# An antibody Fv against a Cystobacterineae carrier domain

The binder covers a largely hydrophobic helical face of a carrier domain-containing protein from Cystobacterineae, along with an adjoining loop.

Target: MELNERIGKALRAAGMEDVPRSTSEPLAAYGMDSLLMVLSVAALEKEFSLRISGHEFSESSFESLDTLARWLRRLGAT

Starting Fv: VH: EVQLLESGGGLVQPGGSLRLSCAASGLTISNNYMTWVRQAPGKGLEWVSGIFGNGGDIYYADSVKGRFTISRDNSKNTLYLQMNSLRAEDTAVYYCAKGEGLFGWIEYWGQGTLVTVSS VL: DIQMTQSPSSLSASVGDRVTITCRSSQGIFLVLAWYQQKPEKAPQSLIYAAKVLQSGVPSRFSGSGSGTDFTLTISNLQPEDFATYYCQQYFDYPYTFGGGTKVEIK

Folding the sequences together gives this model.
């Protein structure tokens, strides 16, 4: 399963009803806000078996699927 | 119905050991953040230890590090806290708790088991 | 370690009152804060996570607000069963520290 497909699965599990098809679209247009970011971190940890500390968290990582994918790769997601 | 039931508390002398157990039903501990939180008599809550995922992510409060060991037995759906080199300040009610896949936020609490460390 | 400071340490109120409890962290924790209720001689119960999301089964008279370092639990229309001690907890980073508690007593 491709990384972006797994990210999309996690975002839907966190409560994003429509995940963008384009990886460069702003997630804010699809309902990404501060609360959904926190819920999404939980879903992403579960999907990728990762531990994400608060010090690794950055709101800018949630701008698009592209930024989120790059961030997760830096944390060890494959 | 989710239920967490602690056991193994009791009276022990300083320097002694106890092993606490937490039997879980209505949830599977291997897929959840599991934690121990304690409360000294008349005092507030103190996070003690947590375990997440396959058991590779284990964390301890500095006050218990090196003396306590959190573990689990997935076949018995049971969480453990091995407490060695007990001190008077470890006297507390110990709660087993389950978090929602994240960081230590607690969704369900057990009823607690009392540990008294006294000579 | 992230320090959590609750205020007040206790308060007295009447049934029907609106009460406000505050919690402040020593550093930014985004929205990664929970609230718990504990009645005497009982285990704590979970009220709120992510600063403002009510746990299932929690009455709507409970609400949470805040982000960053300053957080508030509000109980509107206080009921007899709400007289308890309330704790905040940050779960942003280890160790997951609690506030010192706020005891809400009947006036």
């Amino acid at each position: 399963m491709e990384l972006n497909e797994r990210i999309g699965k996690a975002l839907r599990a966190a409560g994003m009803e429509d995940v963008p098809r384009s990886t460069s679209e702003p997630l804010a247009a699809y309902g990404m806000d501060s609360l959904l970011m926190v819920l999404s971190v939980a879903a992403l940890e579960k999907e990728f078996s990762l531990r994400i500390s608060g010090h690794e968290f950055s709101e800018s990582s949630f701008e698009s699927l592209d930024t989120l994918a790059r961030w997760l790769r830096r944390l060890g997601a494959t | 119905e989710v239920q967490l039931l602690e056991s193994g508390g009791g009276l022990v002398q300083p320097g002694g050991s106890l092993r606490l157990s937490c039997a879980a039903s209505g949830l599977t501990i291997s897929n959840n953040y599991m934690t121990w939180v304690r409360q000294a008599p008349g005092k507030g809550l103190e996070w003690v230890s947590g375990i997440f995922g396959n058991g590779g992510d284990i964390y301890y409060a500095d006050s218990v590090k090196g003396r306590f060991t959190i573990s689990r037995d997935n076949s018995k759906n049971t969480l453990y806290l091995q407490m060695n080199s007990l001190r008077a300040e470890d006297t507390a009610v110990y709660y087993c708790a389950k978090g929602e896949g994240l960081f230590g936020w607690i969704e369900y609490w057990g009823q607690g088991t009392l540990v008294t460390v006294s000579s | 370690d992230i320090q959590m400071t609750q205020s007040p340490s206790s308060l007295s109120a009447s049934v029907g009152d609106r009460v406000t409890i505050t919690c402040r962290s020593s550093q930014g924790i985004f929205l990664v804060l929970a609230w718990y209720q504990q009645k005497p001689e009982k285990a704590p119960q979970s009220l709120i996570y992510a600063a403002k999301v009510l746990q299932s089964g929690v009455p709507s008279r409970f609400s949470g607000s805040g982000s960053g370092t300053d957080f508030t639990l509000t109980i509107s229309n206080l009921q007899p069963e709400d007289f308890a001690t309330y704790y905040c907890q940050q779960y942003f980073d280890y160790p997951y520290t609690f506030g010192g508690g706020t005891k809400v007593e009947i006036k």

All structures are computed, and each outcome is inferred from the modelled interface rather than measured. Numbering runs sequentially along each chain. Binder residues are marked VH or VL; unmarked residues are the target's. Each variant is built on the incumbent, the best design so far, which stays unless replaced.

## The helical face and its rim

The first variant changes VH phenylalanine 52 to isoleucine, VL alanine 50 to glutamine and VL tyrosine 94 to leucine. The aromatics contact Arg51, while the alanine grazes Leu35 and Val38. The predicted grip is far looser than before. No reliable pose emerges; Arg51 may need its aromatic partners.

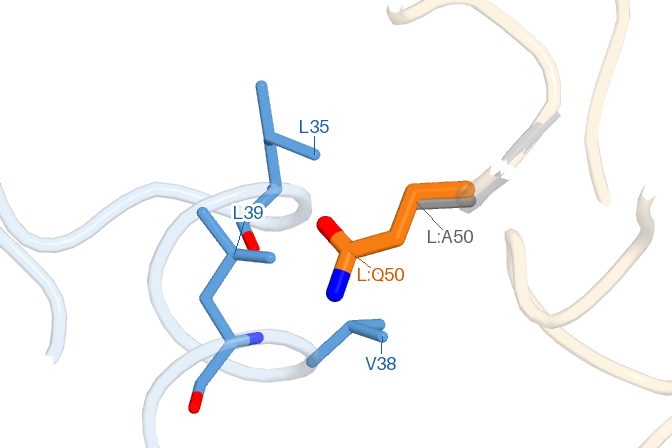
VL alanine 50 to glutamine, overlaid on the earlier pose near Leu35, Val38 and Leu39, with old side chain gray, new orange and target blue. In every panel, a dashed line is a polar contact in that particular model; a bond that most other predictions lack is treated as absent in the text.

The next edits, all in VH, are asparagine 31 to histidine, asparagine 54 to glycine and phenylalanine 103 to tryptophan. Only the phenylalanine has steady contacts, with Val41 and Glu45. Grafting them on improves the predicted grip, and all are kept. VH Trp103 packs against Val41 and Phe57 and hydrogen-bonds to the Ile52 backbone. Its larger ring and donor NH probably explain the gain, since the other positions still lack steady contact.

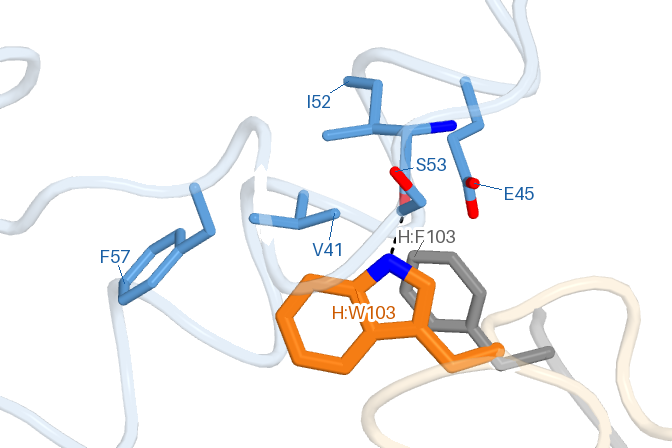
VH phenylalanine 103 to tryptophan, with Val41, Glu45, Ile52 and Phe57.

VH leucine 102 to glycine comes with VL phenylalanine 30 to isoleucine and VL aspartate 93 to serine. The leucine brushes Glu45, the aspartate skims Ser53 through His55, and the phenylalanine spans Ser34, Met37, Val38, Phe57 and Glu59. With these installed, the Fv is predicted to be an inferior binder. VH Gly102 gains a backbone hydrogen bond to Glu45, but VL Ser93 loses touch and VL Ile30 reaches only Phe57. Isoleucine seems too small for this patch.

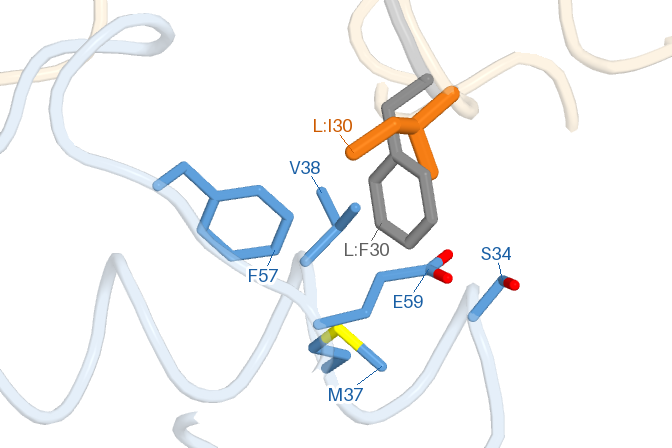
VL phenylalanine 30 to isoleucine, with Ser34, Met37, Val38, Phe57 and Glu59.

VH leucine 102 to glycine returns with VH glycine 101 to serine and VL valine 53 to proline. Both VH residues graze Glu45; the valine rests on Leu35. Judged against the incumbent, the modelled hold is firmer, and the edits carry forward. VH Ser101 packs on Ala42 and Glu45, and both its side chain and the VH Gly102 backbone hydrogen-bond to that glutamate. VL Pro53 keeps Leu35. Small residues plausibly bring donors close to the carboxylate.

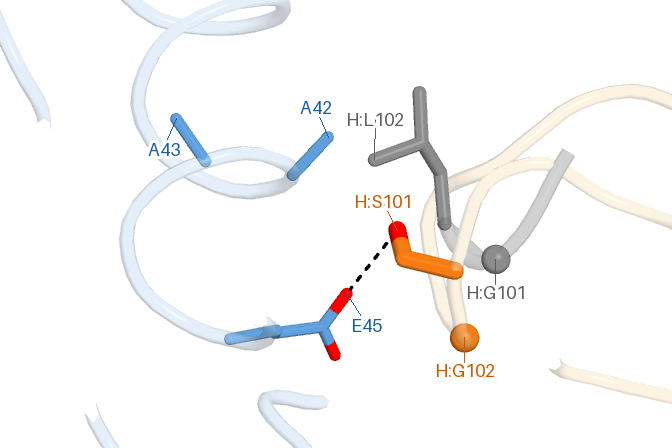
VH glycine 101 to serine and leucine 102 to glycine, with Ala42, Ala43 and Glu45.

## The aromatic contacts

VH aspartate 57 to threonine joins VH tryptophan 103 to histidine and VL tyrosine 49 to leucine. The aspartate touches Arg51, the tyrosine Leu39, and the tryptophan a site including Val38, Val41 and Phe57. Predicted binding drops sharply. The complex cannot be placed with confidence; histidine may leave the hydrophobic site underfilled.

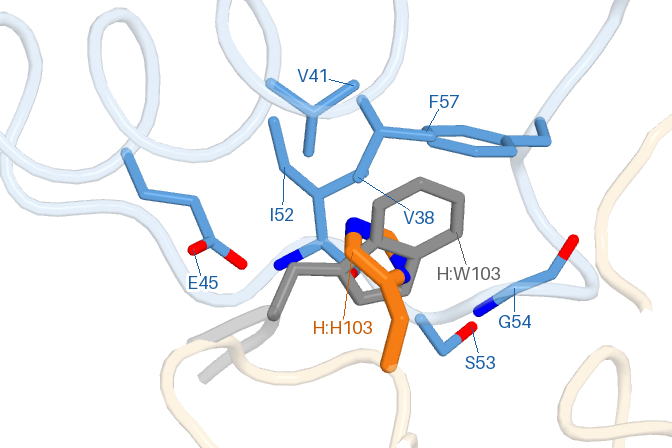
VH tryptophan 103 to histidine, with Val38, Val41, Ile52 and Phe57.

Another variant takes VH tyrosine 59 to tryptophan, VL tyrosine 49 to serine and VL alanine 50 to glycine. The tyrosines cover Arg51 and Leu39 respectively; the alanine skims Leu35 and Val38. Its computed grip is much looser. No dependable pose results, though shrinking both VL residues could uncover the helix.

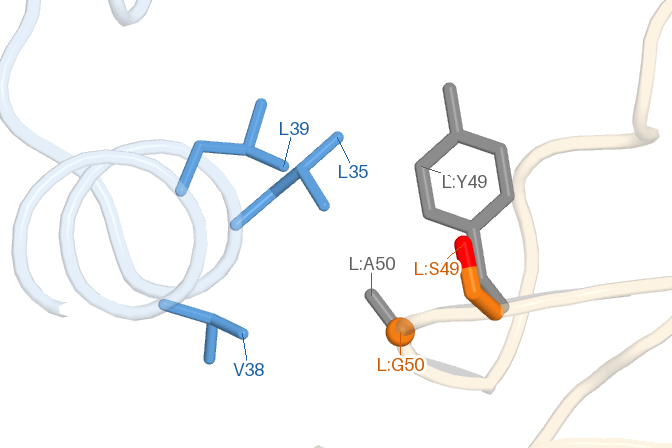
VL tyrosine 49 to serine and alanine 50 to glycine, overlaid on the earlier pose near Leu35, Val38 and Leu39.

VH phenylalanine 52 to tyrosine accompanies VH tryptophan 103 to tyrosine and VL phenylalanine 30 to leucine. The first lightly touches Glu45, Leu50 and Arg51; the others share Val38 and Phe57. Adding these greatly loosens the predicted grip. The pose is uncertain, suggesting that similar chemistry cannot replace ring shape.

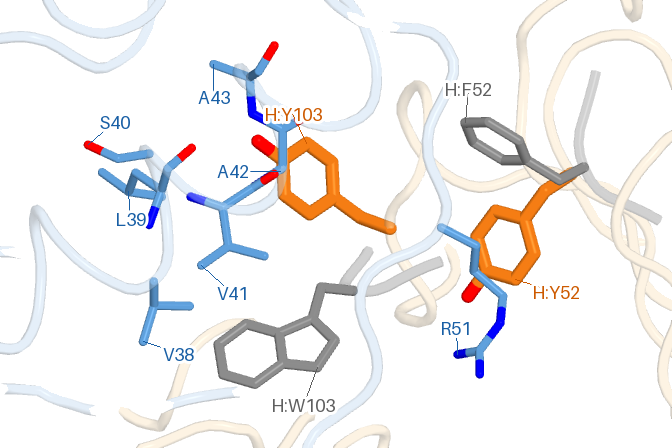
VH tryptophan 103 and phenylalanine 52, each to tyrosine, overlaid on the earlier pose near Val38, Val41, Ala42 and Arg51.

VH glycine 99 to alanine is combined with VL tyrosine 94 to phenylalanine and VL tyrosine 96 to asparagine. Only VL Tyr94 has a steady partner, Arg51. The result is expected to be a superior binder and becomes the incumbent. VL Phe94 still packs on Arg51, VL Asp93 gains a salt bridge to it, and VH Trp103 adds packing on Ala42 and Glu45. The new contacts arise at unedited positions, so the benefit may be indirect.

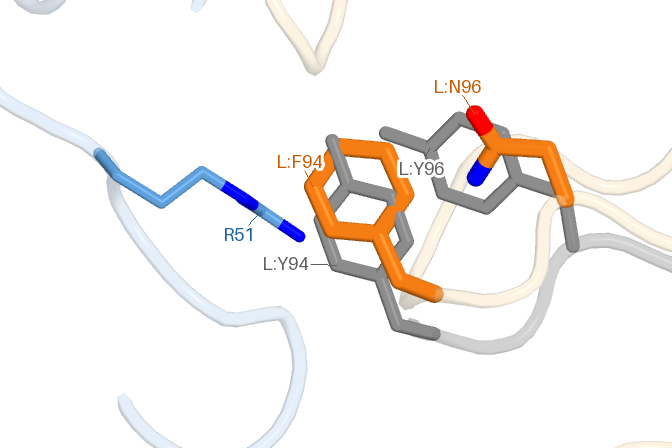
VL tyrosine 94 to phenylalanine and tyrosine 96 to asparagine, with Arg51.

## CDR-H3 along the helix

VH glycine 102 to leucine is tried with VH tryptophan 105 to tyrosine and VL asparagine 96 to tyrosine. The glycine bonds to Glu45, the tryptophan packs on Leu39, and the asparagine has no steady partner. Against the incumbent, the modelled hold is far looser. VH Leu102 trades Glu45 for Arg51, neither tyrosine engages, and VH Trp103 loses its Ile52 bond and some packing. The loop appears displaced.

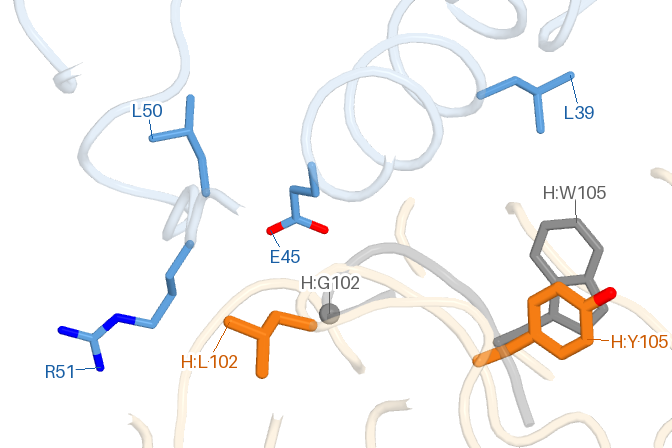
VH glycine 102 to leucine and tryptophan 105 to tyrosine, with Leu39, Glu45 and Arg51.

Within VH, glycine 102 to leucine next joins aspartate 57 to asparagine and glycine 104 to threonine. The old residues respectively bond to Glu45, graze Arg51 and graze Ala42. Predicted binding goes down. VH Leu102 keeps the bond and packs on Glu45 and Arg51, but VH Ser101 and VH Trp103 lose helix packing. Added bulk may unseat these neighbours.

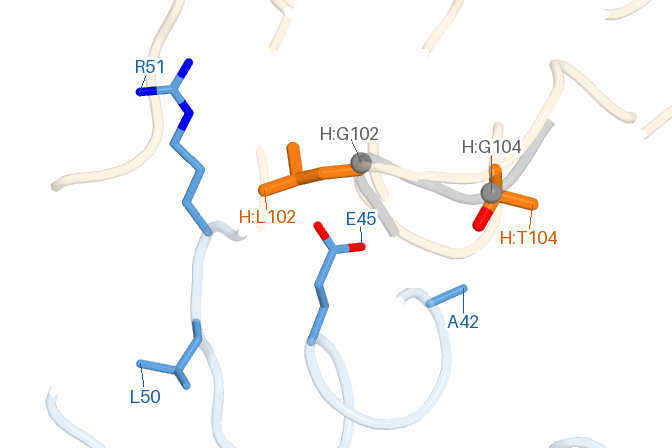
VH glycine 102 to leucine and glycine 104 to threonine, with Ala42, Glu45 and Arg51.

The same VH aspartate 57 to asparagine and glycine 102 to leucine, at Arg51 and Glu45, now accompany VH tryptophan 105 to tyrosine, at Leu39. The predicted grip is far looser than the incumbent's. VH Tyr105 again misses Leu39, and VH Ser101 loses Glu45. The steeper fall than with the preceding variant suggests that tryptophan's reach matters.

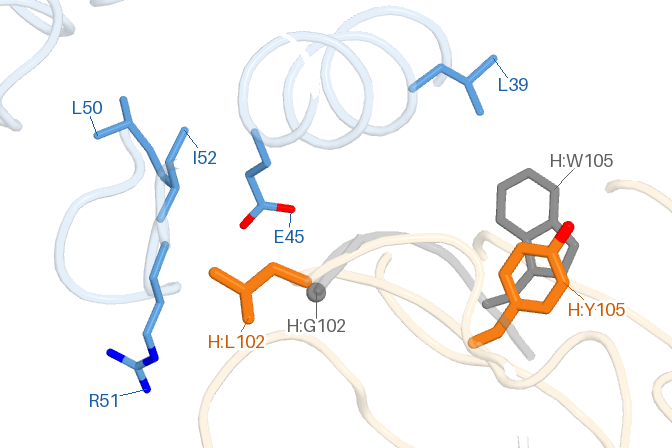
VH glycine 102 to leucine and tryptophan 105 to tyrosine, with Leu39, Glu45, Arg51 and Ile52.

## The target's loop and its surroundings

VH phenylalanine 52 to leucine comes with VL phenylalanine 92 to glycine and VL phenylalanine 94 to histidine. VL Phe92 packs on Gly54 and bonds to its backbone; the other rings lie against Arg51. Grafting these on greatly loosens the computed grip. VL Gly92 and VL His94 hydrogen-bond to Arg51, but the VL Asp93 salt bridge and the packing on Gly54 vanish. The new bonds apparently cannot compensate.

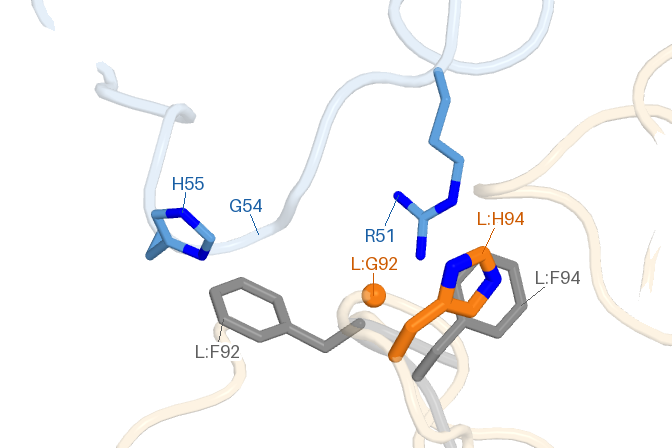
VL phenylalanine 92 to glycine and phenylalanine 94 to histidine, with Arg51, Gly54 and His55.

The next variant has VH tyrosine 59 to glutamine, VL leucine 31 to aspartate and VL phenylalanine 92 to tyrosine. The originals touch, respectively, Arg51, Ser34 with Val38, and Gly54. It is predicted to be a much inferior binder. No trustworthy pose forms; burying a carboxylate against Val38 would probably be costly.

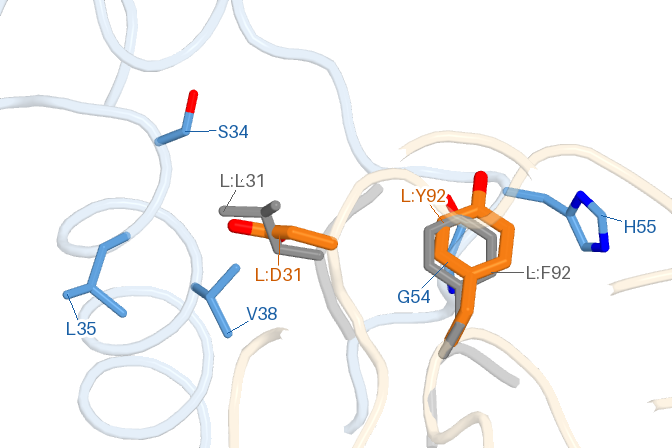
VL leucine 31 to aspartate and phenylalanine 92 to tyrosine, overlaid on the earlier pose near Ser34, Val38 and Gly54.

VH tryptophan 103 to isoleucine joins VL aspartate 93 to tryptophan and VL phenylalanine 94 to glycine. The original tryptophan lies between the helix and Phe57; both VL residues engage Arg51. Relative to the incumbent, the modelled hold is much looser. The docking is unresolved, plausibly because both regions lose anchors.

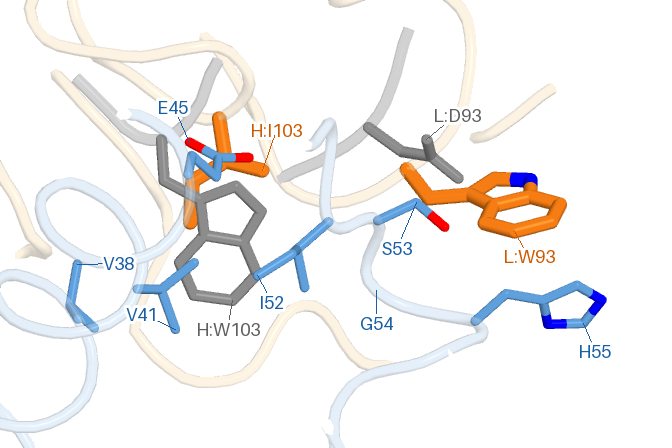
VH tryptophan 103 to isoleucine and VL aspartate 93 to tryptophan, with Val41, Ile52, Gly54 and His55.

VH serine 101 to glutamine accompanies VH tryptophan 105 to arginine and VL aspartate 93 to leucine. The serine bonds to Ala42 and Glu45, the tryptophan covers Leu39, and the aspartate bonds to Arg51, Ser53 and His55. Predicted binding falls steeply. VH Gln101 only skims the helix, VH Arg105 disengages, and VL Leu93 packs on Gly54 and His55. Packing seems a poor substitute for the polar bonds.

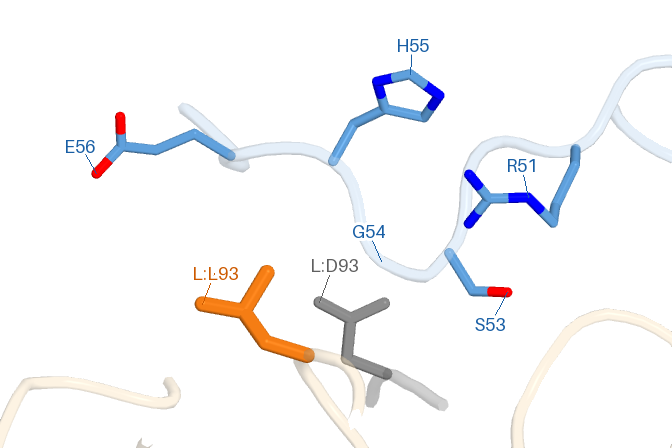
VL aspartate 93 to leucine, with Arg51, Ser53, Gly54 and His55.

VH serine 101 to methionine is combined with VL phenylalanine 30 to isoleucine and VL phenylalanine 92 to lysine. The serine bonds to Ala42 and Glu45; the rings cover the Met37 patch and Gly54. The expected grip is far looser. No convincing pose survives, perhaps because a hydroxyl and aromatic packing go together.

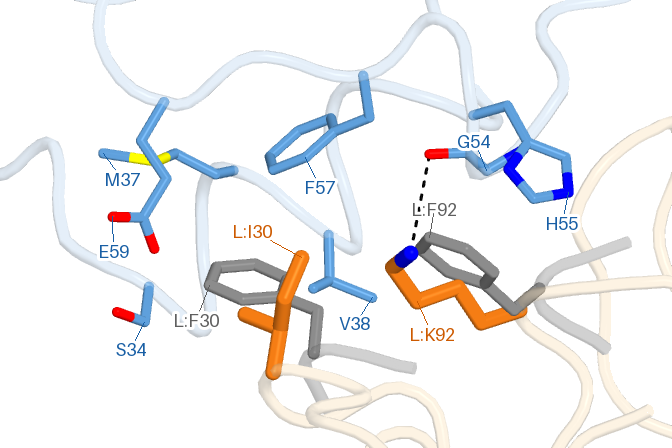
VL phenylalanine 30 to isoleucine and phenylalanine 92 to lysine, with Met37, Val38, Gly54 and Phe57.

VH tyrosine 59 to arginine comes with VH serine 101 to proline and VL aspartate 93 to glutamate. The tyrosine and aspartate meet Arg51; the serine holds Ala42 and Glu45. These edits greatly loosen the predicted grip. VH Arg59 and VH Pro101 merely brush the target, and VL Glu93 bonds to His55 without the Arg51 salt bridge. Proline cannot donate hydrogen bonds, and glutamate may be too long.

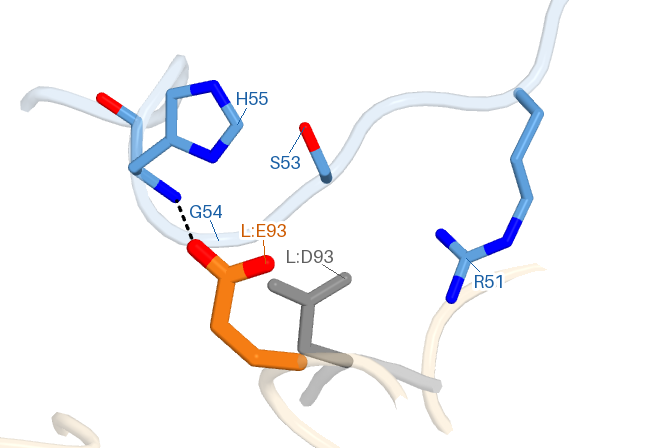
VL aspartate 93 to glutamate, with Arg51, Ser53, Gly54 and His55.

## What the target asks of a binder

The best design carries VH His31, Gly54, Ala99, Ser101, Gly102 and Trp103, with VL Pro53, Phe94 and Asn96. It is predicted to bind far better than the start, through a confidently modelled interface.

Final Fv: VH: EVQLLESGGGLVQPGGSLRLSCAASGLTISHNYMTWVRQAPGKGLEWVSGIFGGGGDIYYADSVKGRFTISRDNSKNTLYLQMNSLRAEDTAVYYCAKAESGWGWIEYWGQGTLVTVSS VL: DIQMTQSPSSLSASVGDRVTITCRSSQGIFLVLAWYQQKPEKAPQSLIYAAKPLQSGVPSRFSGSGSGTDFTLTISNLQPEDFATYYCQQYFDFPNTFGGGTKVEIK

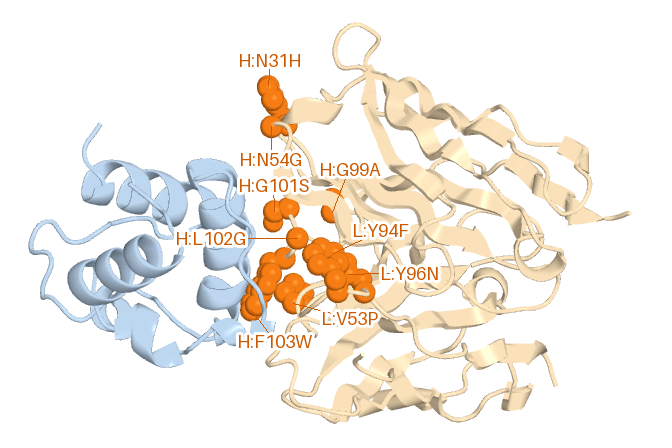
The final complex, target pale blue and binder pale orange, with side chains that differ from the start as orange spheres.

Because edits come in groups, individual preferences remain inferences. On the helical face, the predictions favor large rings: VH Trp103 between Val41 and Phe57, VL Phe30 over Met37 and Val38, and VH Trp105 and VL Tyr49 on Leu39. At Glu45 they favor the small hydrogen-bonding pair VH Ser101 and Gly102. Along the loop they favor VL Phe92 on Gly54, with VH Phe52, VH Tyr59 and VL Phe94 around Arg51 and the short acid VL Asp93 pairing with its charge. They disfavor shrinking these rings, crowding the tip of CDR-H3, and placing charges against the helix's hydrophobic side chains.